Side-chain variants of a minibinder against a cupin domain

A methionine on a β-strand, with phenylalanine, isoleucine and valine side chains around it, marks the binding site on the target, a cupin type-2 domain-containing protein from the Terrabacteria group. All structures here are models, and all binding effects are predicted from them rather than measured.

Target sequence: MAADEFDQIFPLGEKNDSFAQYFTGQSYLAPLASGSVPVSNVSFEPGCRNNWHVHHGTAGGGDQILMCTAGSGWYQAEGEDAVSMEPGTVVRVPAGTKHWHGAKADSWFSHVAFITPGEDVSNEWLEPVTDEVYGRLPPNGANA

Starting binder, 63 residues: VISVTDLPGVKEALRGRSKSEAAILAVRELLDYFERQGNMPEVVAILRKTLAEGRERYRRKQQ

Predicted complex (target, then binder):
């Protein structure tokens, strides 16, 4: 399916060249709001996922809120089973949680995302999610 | 992890709607929940505006 054929509410945006080193596969980034709390729509081609990473913060900051608006994807915290994300699924990733998210193997996936504001908010990118780890997940199935 | 569509009454309100429309309604329900808790009011305001703009764009695309 071509990128312009993926039906979603929010803009696809541009290829995510700035963060490409932290993704396996092709993602797209559309800023939706700027200012004190930036909000973006991120779209993932089938099989595309980000690296393992951690959002840091204190005083309520550093939580990532992910809201799936189209397609089908995965969220996985280290040491836990992957969770299916479908339109309407909301994940709050607490600061300090090593996790990844991305599209299922045969579906596009988009989510709206932001990081809660606070103190000492930062992001730590870690290792890629390998084909071995990713390949054990169902291509279009429910929770692993 | 929660699915907003599993909240009481939301599943019924989404019955018969397209996946895109269901996702919009789910985001609205989440924003209503945050607002009732007084949680992150600036974020809620930003997201409400963003969602309204997205829904208008989607509506025009369907016509």
């Amino acid at each position: 399916m071509a990128a312009d054929e993926f039906d979603q509410i929010f803009p696809l945006g541009e290829k995510n060249d700035s963060f490409a080193q932290y993704f396996t596969g092709q993602s797209y980034l559309a800023p939706l709001a700027s200012g004190s709390v930036p909000v973006s729509n991120v779209s993932f081609e089938p099989g595309c996922r980000n690296n393992w990473h951690v959002h840091h913060g204190t005083a309520g900051g550093g939580d990532q809120i992910l809201m799936c608006t189209a397609g089908s994807g995965w969220y996985q915290a280290e040491g836990e089973d992957a969770v299916s994300m479908e339109p309407g699924t909301v994940v709050r990733v607490p600061a300090g949680t090593k996790h990844w998210h991305g599209a299922k193997a045969d579906s596009w996936f988009s989510h709206v995302a932001f990081i809660t504001p606070g103190e000492d908010v930062s992001n730590e990118w870690l290792e890629p999610v390998t084909d071995e780890v990713y390949g054990r997940l169902p291509p279009n199935g429910a929770n692993a | 992890v929660i699915s907003v569509t599993d909240l009481p009454g939301v599943k019924e309100a989404l019955r018969g709607r397209s996946k895109s429309e269901a996702a919009i309604l789910a985001v609205r329900e989440l924003l209503d929940y945050f607002e009732r808790q007084g949680n992150m009011p600036e974020v809620v305001a930003i997201l409400r505006k963003t969602l309204a703009e997205g829904r208008e764009r989607y509506r025009r695309k369907q016509q």

The binder has an N-terminal loop and three helices. Each mutant is built on the working design, the best so far, and is carried forward only where stated. Residues belong to the binder unless assigned to the target.

Mutant 1. For serine 20 to aspartate, predicted affinity is compromised. Ser20, in helix 2, only grazes target Asp7 and Ile9, and the mutant cannot be placed reliably on the target. Repulsion between the new carboxylate and target Asp7 may contribute in this starting pose.

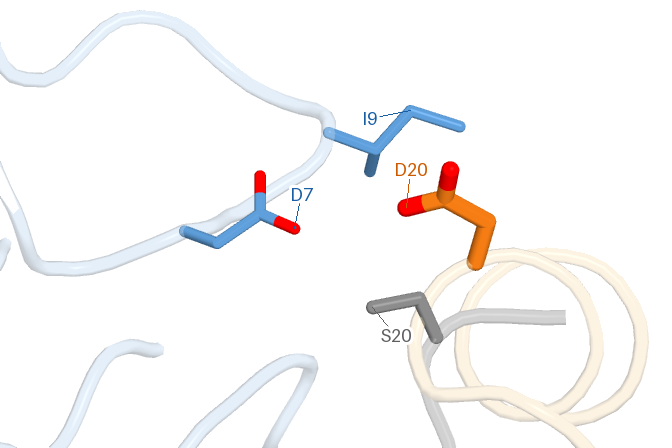
Serine 20 to aspartate beside target Asp7 and Ile9, with the old side chain in gray, the new one in orange and target residues in blue. The close-ups each come from a single predicted structure, whose polar contacts are dashed; the description keeps to bonds found in a majority of the models.

Mutant 2. Isoleucine 2 to arginine amounts to a neutral change in predicted binding. Ile2, in the N-terminal loop, lies against target Val90 and shares a backbone hydrogen bond with it. Arginine loses the packing but keeps the bond, suggesting that the side chain adds little.

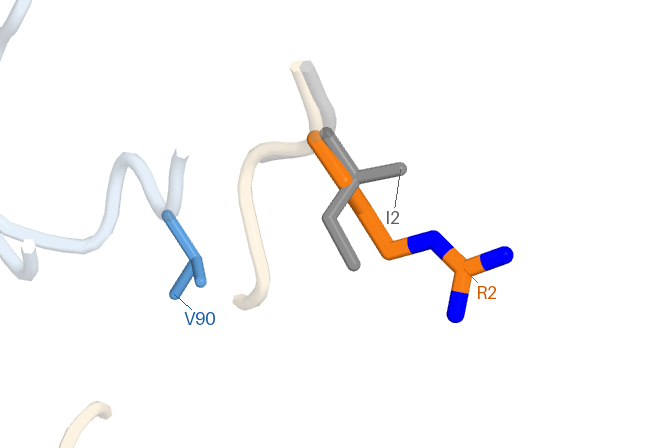
Isoleucine 2 to arginine beside target Val90.

Mutant 3. The computed affinity conferred by isoleucine 2 to proline roughly equals that of the working design. Proline, which has no amide hydrogen, gives up the bond to target Val90 and meets target Tyr75 in a shifted pose. Val1 leaves target Val91, while Val4 trades its backbone bond to target Gly88 for packing against target Val83 and Val91. The loop seems able to compensate by rearranging.

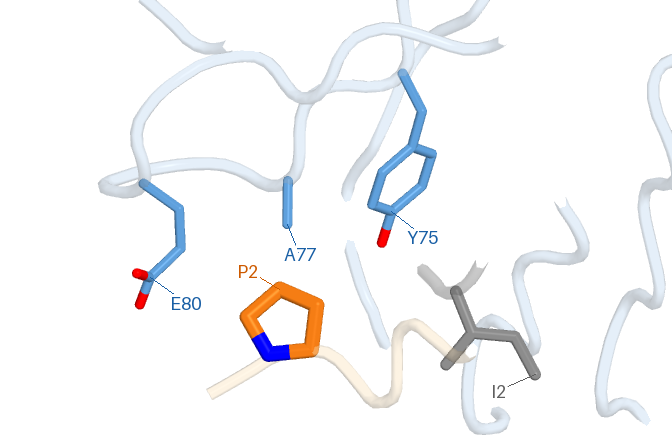
Isoleucine 2 to proline near target Tyr75, Ala77 and Glu80, with the old binder laid onto the new pose.

Mutant 4. The predicted effect of valine 4 to leucine together with glutamate 29 to valine is an improvement in binding. The pose shifts, and the backbone bond at position 4 moves from target Gly88 to target Val90, against which the leucine also packs. Position 29, in helix 2, has no steady contact before or after. Lys19 reaches target Pro87, and Leu30 and Phe34 reach target Ile65, while Glu42 loses its hydrogen bond to target Ser36 and Thr50 leaves target Leu32. The new nonpolar packing may explain the gain, but neither mutation can be credited alone. Both enter the working design.

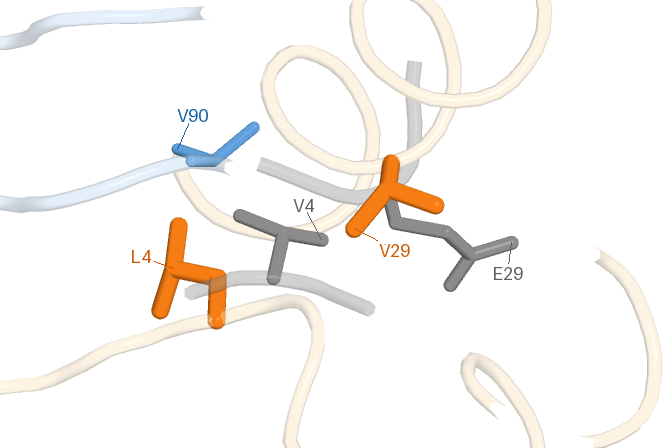
Valine 4 to leucine and glutamate 29 to valine with target Val90, the old binder laid onto the new pose.

Mutant 5. With the working design as the baseline, tyrosine 58 to isoleucine lowers predicted affinity. The tyrosine, in helix 3, rests on target Ile9, which the shorter isoleucine scarcely reaches. Met40, Leu47 and Arg57 also lose packing against target Gly60, Phe114 and Phe10, respectively. New hydrogen bonds from Glu42 to target Ser36 and from Arg57 to the backbone of target Ile9 apparently do not compensate.

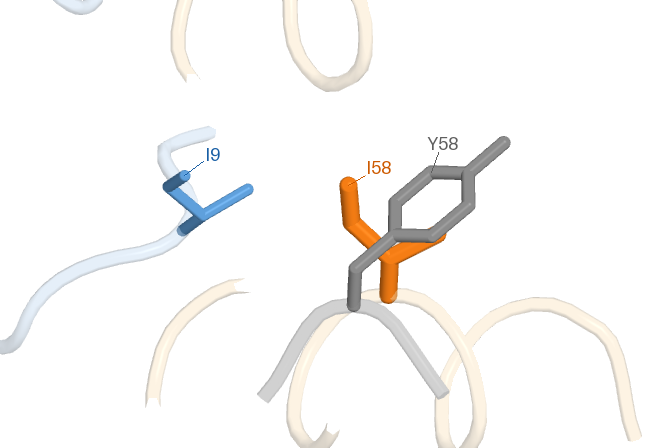
Tyrosine 58 to isoleucine beside target Ile9.

Mutant 6. Checked in silico, arginine 57 to valine looks like a downgrade. Arg57, in helix 3, lies along target Ile9, Phe10 and Pro11, and the mutant has no dependable pose. Valine is probably too short to cover this nonpolar stretch as arginine's long chain does.

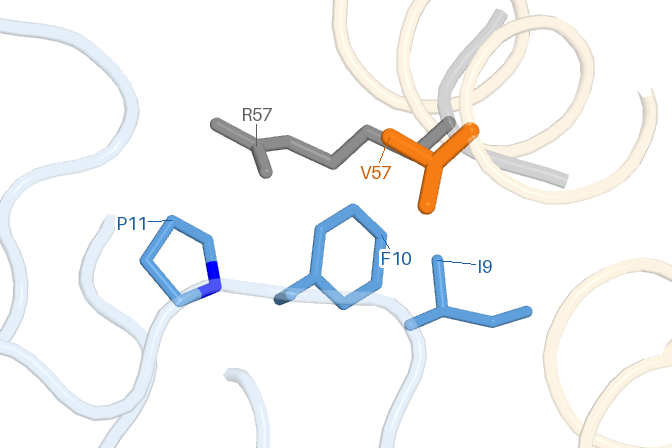
Arginine 57 to valine beside target Ile9, Phe10 and Pro11.

Mutant 7. For isoleucine 24 to leucine, predicted affinity is severely compromised. Ile24, in helix 2, contacts target Ile9, whereas with leucine the binder's placement becomes uncertain. The two residues are isomers, so branching and shape seem to matter beyond hydrophobicity.

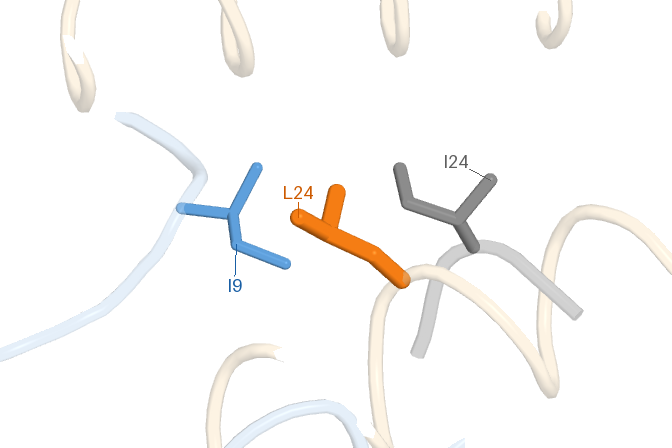
Isoleucine 24 to leucine beside target Ile9.

Mutant 8. Leucine 47 to valine amounts to a large setback in predicted binding. Leu47 extends from helix 3 to target Phe114, and no convincing complex emerges with valine. Shorter reach and a poorer fit to helical geometry are both plausible causes.

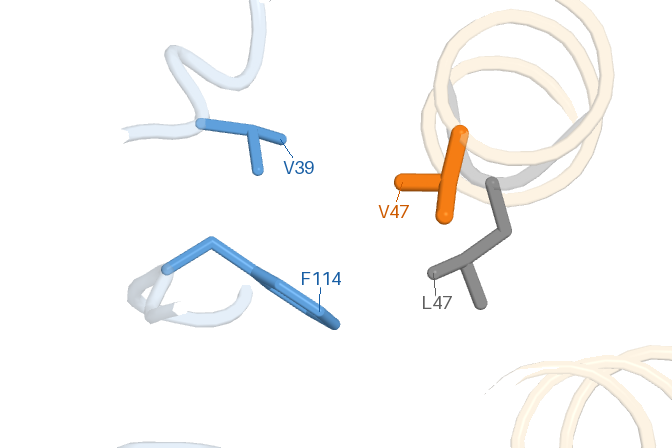
Leucine 47 to valine near target Val39 and Phe114, with the mutant laid onto the earlier pose.

Mutant 9. The computed affinity conferred by alanine 26 to valine together with glutamate 42 to methionine trails far behind that of the working design. Ala26, in helix 2, sits against target Met67 and Gly88, while Glu42, in helix 3, brushes target Ser36 and Val37. The mutant lacks a trustworthy pose. Valine may crowd a space suited to a methyl group, but the two effects are not separated.

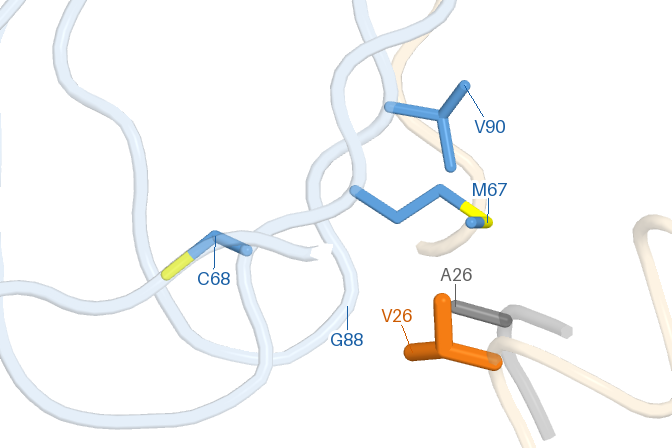
Alanine 26 to valine among target Met67, Cys68, Gly88 and Val90.

Mutant 10. The predicted effect of glutamate 42 to aspartate is a large reduction in binding. The charge is retained, yet the binder no longer settles into a clear position. Glutamate's marginal contacts with target Ser36 and Val37 do not explain so large a loss.

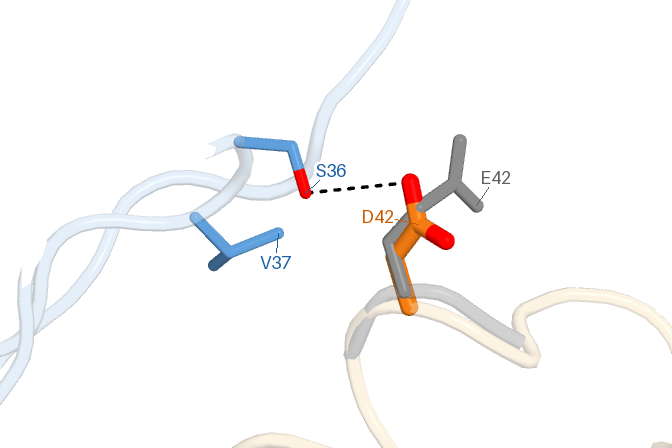
Glutamate 42 to aspartate beside target Ser36 and Val37.

Mutant 11. With the working design, which carries Leu4 and Val29, as the baseline, serine 20 to aspartate greatly raises predicted affinity. Asp20 keeps the packing that serine now makes against target Ile9, although it lies near the like charge of target Asp7. Lys19 gains packing and a salt bridge with that same target aspartate, and Tyr33 gains a hydrogen bond to target Arg92. The contrast with mutant 1 suggests that the shifted pose lets Lys19 offset the repulsion. Asp20 joins the working design.

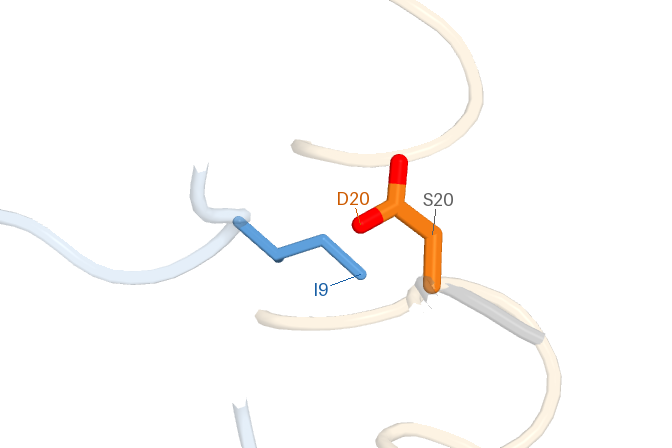
Serine 20 to aspartate beside target Ile9.

Mutant 12. Checked in silico, valine 43 to threonine looks like a major downgrade. Val43, in helix 3, nestles among target Val37, Phe114 and Pro117. Threonine exchanges this packing for a hydrogen bond to the backbone of target Val37, and Tyr33 and Phe34 disengage from target Arg92. A hydroxyl seems a poor substitute for a methyl in this nonpolar patch.

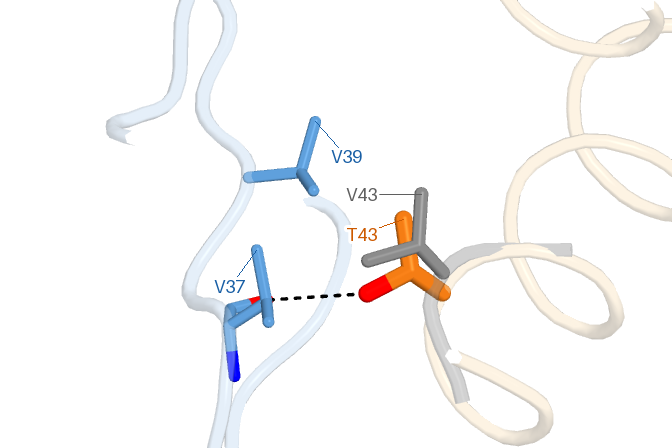
Valine 43 to threonine near target Val37 and Val39, with the old binder laid onto the new pose.

Mutant 13. For threonine 5 to aspartate, predicted affinity is compromised. Thr5, in the N-terminal loop, hydrogen-bonds to the backbone of target Gly88 and Val90. Aspartate holds no steady contact, perhaps because it lacks the donor hydroxyl. Leu4 loses its backbone bond to target Val90, and Tyr33 and Phe34 their packing against target Arg92, although Ile46 reaches target Val37.

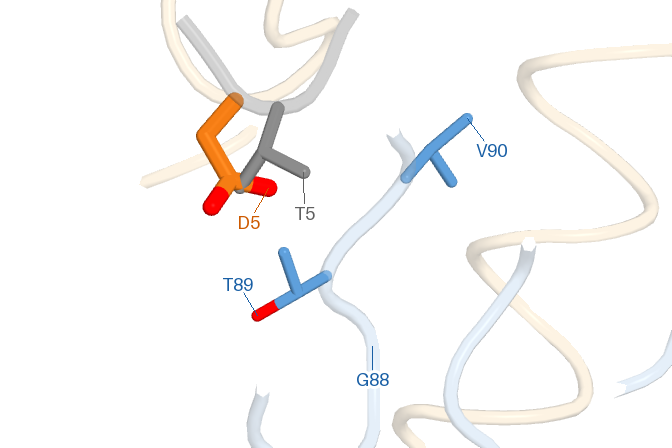
Threonine 5 to aspartate beside target Gly88, Thr89 and Val90.

Mutant 14. Glycine 54 to phenylalanine amounts to a severe setback in predicted binding. Gly54, in helix 3, lightly touches target Ile9 and Phe10, and the mutant yields no reliable complex. The helix probably passes too close to the target to admit a ring.

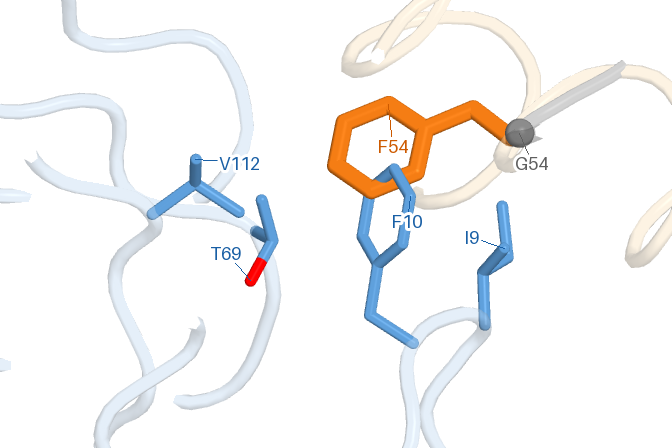
Glycine 54 to phenylalanine near target Ile9, Phe10, Thr69 and Val112, with the mutant laid onto the earlier pose.

Mutant 15. The computed affinity conferred by alanine 23 to phenylalanine falls far below that of the working design. Ala23, in helix 2, fits against target Thr69, while phenylalanine leaves the binding arrangement unresolved. Its bulk likely keeps the helix from seating.

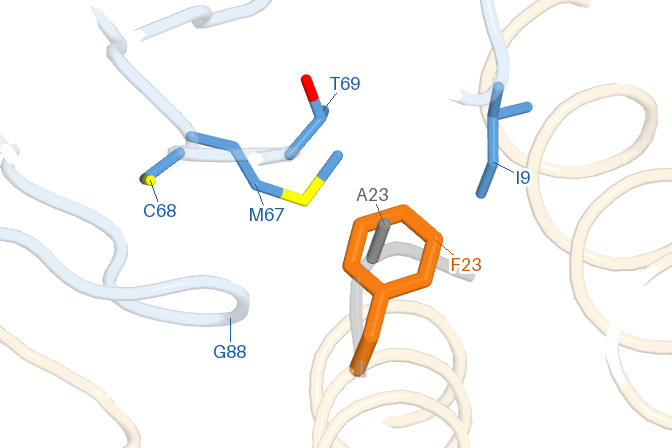
Alanine 23 to phenylalanine among target Ile9, Met67, Cys68, Thr69 and Gly88.

Mutant 16. The predicted effect of valine 1 to tryptophan is a reduction in binding. The terminal valine contacts target Tyr75, Val91 and Val93. Tryptophan keeps the first two but swaps target Val93 for Val83, and Phe34 leaves target Arg92. The large indole may fit this patch less well than a compact side chain.

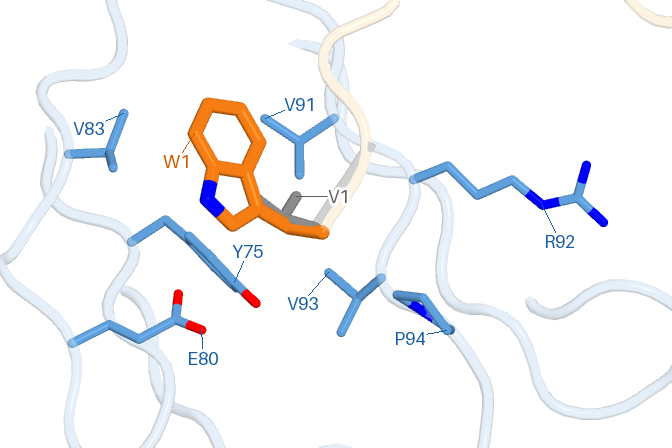
Valine 1 to tryptophan among target residues including Tyr75, Val83, Val91 and Val93.

Mutant 17. Against the working design, valine 1 to glycine together with methionine 40 to aspartate sharply lowers predicted affinity. Glycine replaces valine's packing with a hydrogen bond from its backbone to target Tyr75. Met40, in the loop before helix 3, lies against target Gly60 and Thr116, whereas aspartate only skims target Pro117. Target Arg92 also loses its hydrogen bond with binder Tyr33 and its packing with binder Phe34. Lost nonpolar contact at either mutated position could be responsible.

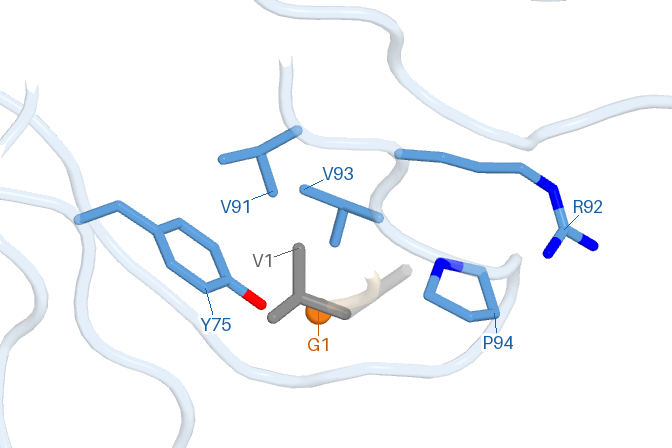
Valine 1 to glycine among target residues including Tyr75, Val91 and Val93.

Mutant 18. Checked in silico, leucine 47 to tryptophan looks like a steep downgrade. Leucine meets target Phe114, but the tryptophan mutant cannot be positioned with any certainty. Taken with mutant 8, this suggests a space that needs leucine's reach and cannot take much more bulk.

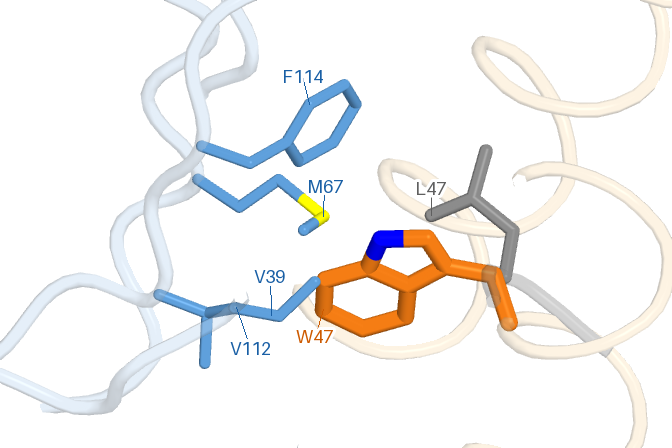
Leucine 47 to tryptophan near target Val39, Met67, Val112 and Phe114, with the mutant laid onto the earlier pose.

Mutant 19. For leucine 30 to alanine, predicted affinity is improved. Leu30, in helix 2, touches target Ile65, Met67 and Val90, of which alanine retains only the methionine. Leu4 gains packing against target Arg92 and Val29 against target Val90, while Val27 moves from target Met67 to Phe10. Tyr33 loses its hydrogen bond to target Arg92, and Phe34 its packing there. The smaller side chain may let neighbouring residues settle more closely onto the target. Ala30 is kept.

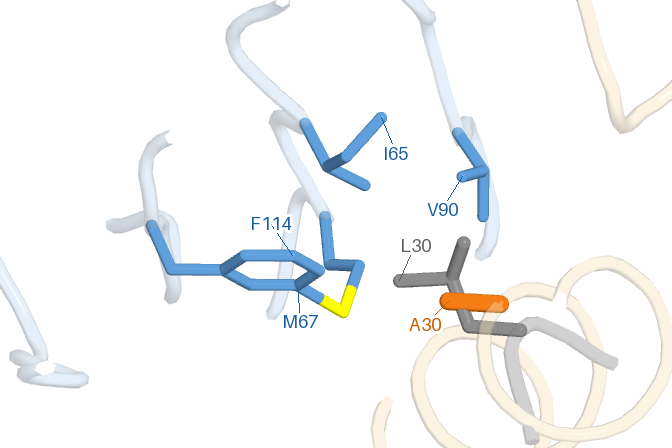
Leucine 30 to alanine among target Ile65, Met67, Val90 and Phe114.

Mutant 19 is the best design overall, combining valine 4 to leucine, serine 20 to aspartate, glutamate 29 to valine and leucine 30 to alanine. It is predicted to bind far better than the starting binder, and its interface is modelled with confidence.

Final sequence: VISLTDLPGVKEALRGRSKDEAAILAVRVALDYFERQGNMPEVVAILRKTLAEGRERYRRKQQ

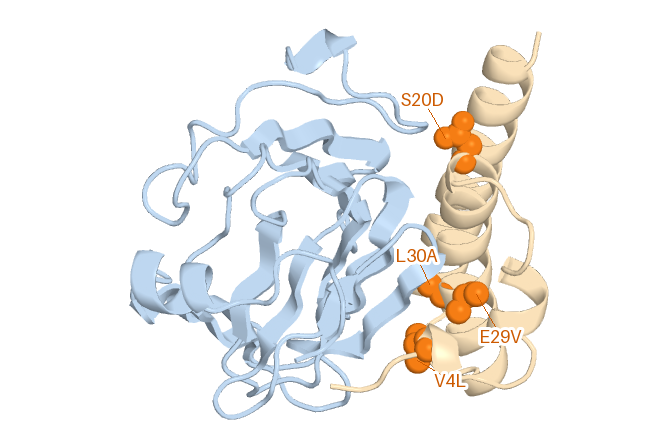
The final complex, with the target in pale blue, the binder in pale orange and the side chains that differ from the start as orange spheres.

The predictions favor a binder that lays two helices across the nonpolar surface around target Met67 and Phe114, with side chains matched closely in size. Small residues suit the close approaches: Ala23 at target Thr69, Ala30 and possibly Ala26 at target Met67, and Gly54 near target Ile9 and Phe10. Medium aliphatic residues, Val43 and Leu47, suit target Phe114. The target loop from Ile9 to Pro11 favors the binder's branched Ile24, long Arg57 and aromatic Tyr58.

At the edges, the models favor a compact nonpolar residue at position 1 and hydrogen bonds from the Leu4 backbone and Thr5 to the target strand around Val90, while position 2 appears tolerant in the starting pose. Asp20 is favored only in the Leu4 and Val29 background, where Lys19 pairs with target Asp7. The predictions argue against large rings at positions 1, 23, 47 and 54, shorter side chains at 42, 47, 57 and 58, leucine at 24, a hydroxyl at 43 and a carboxylate at 5.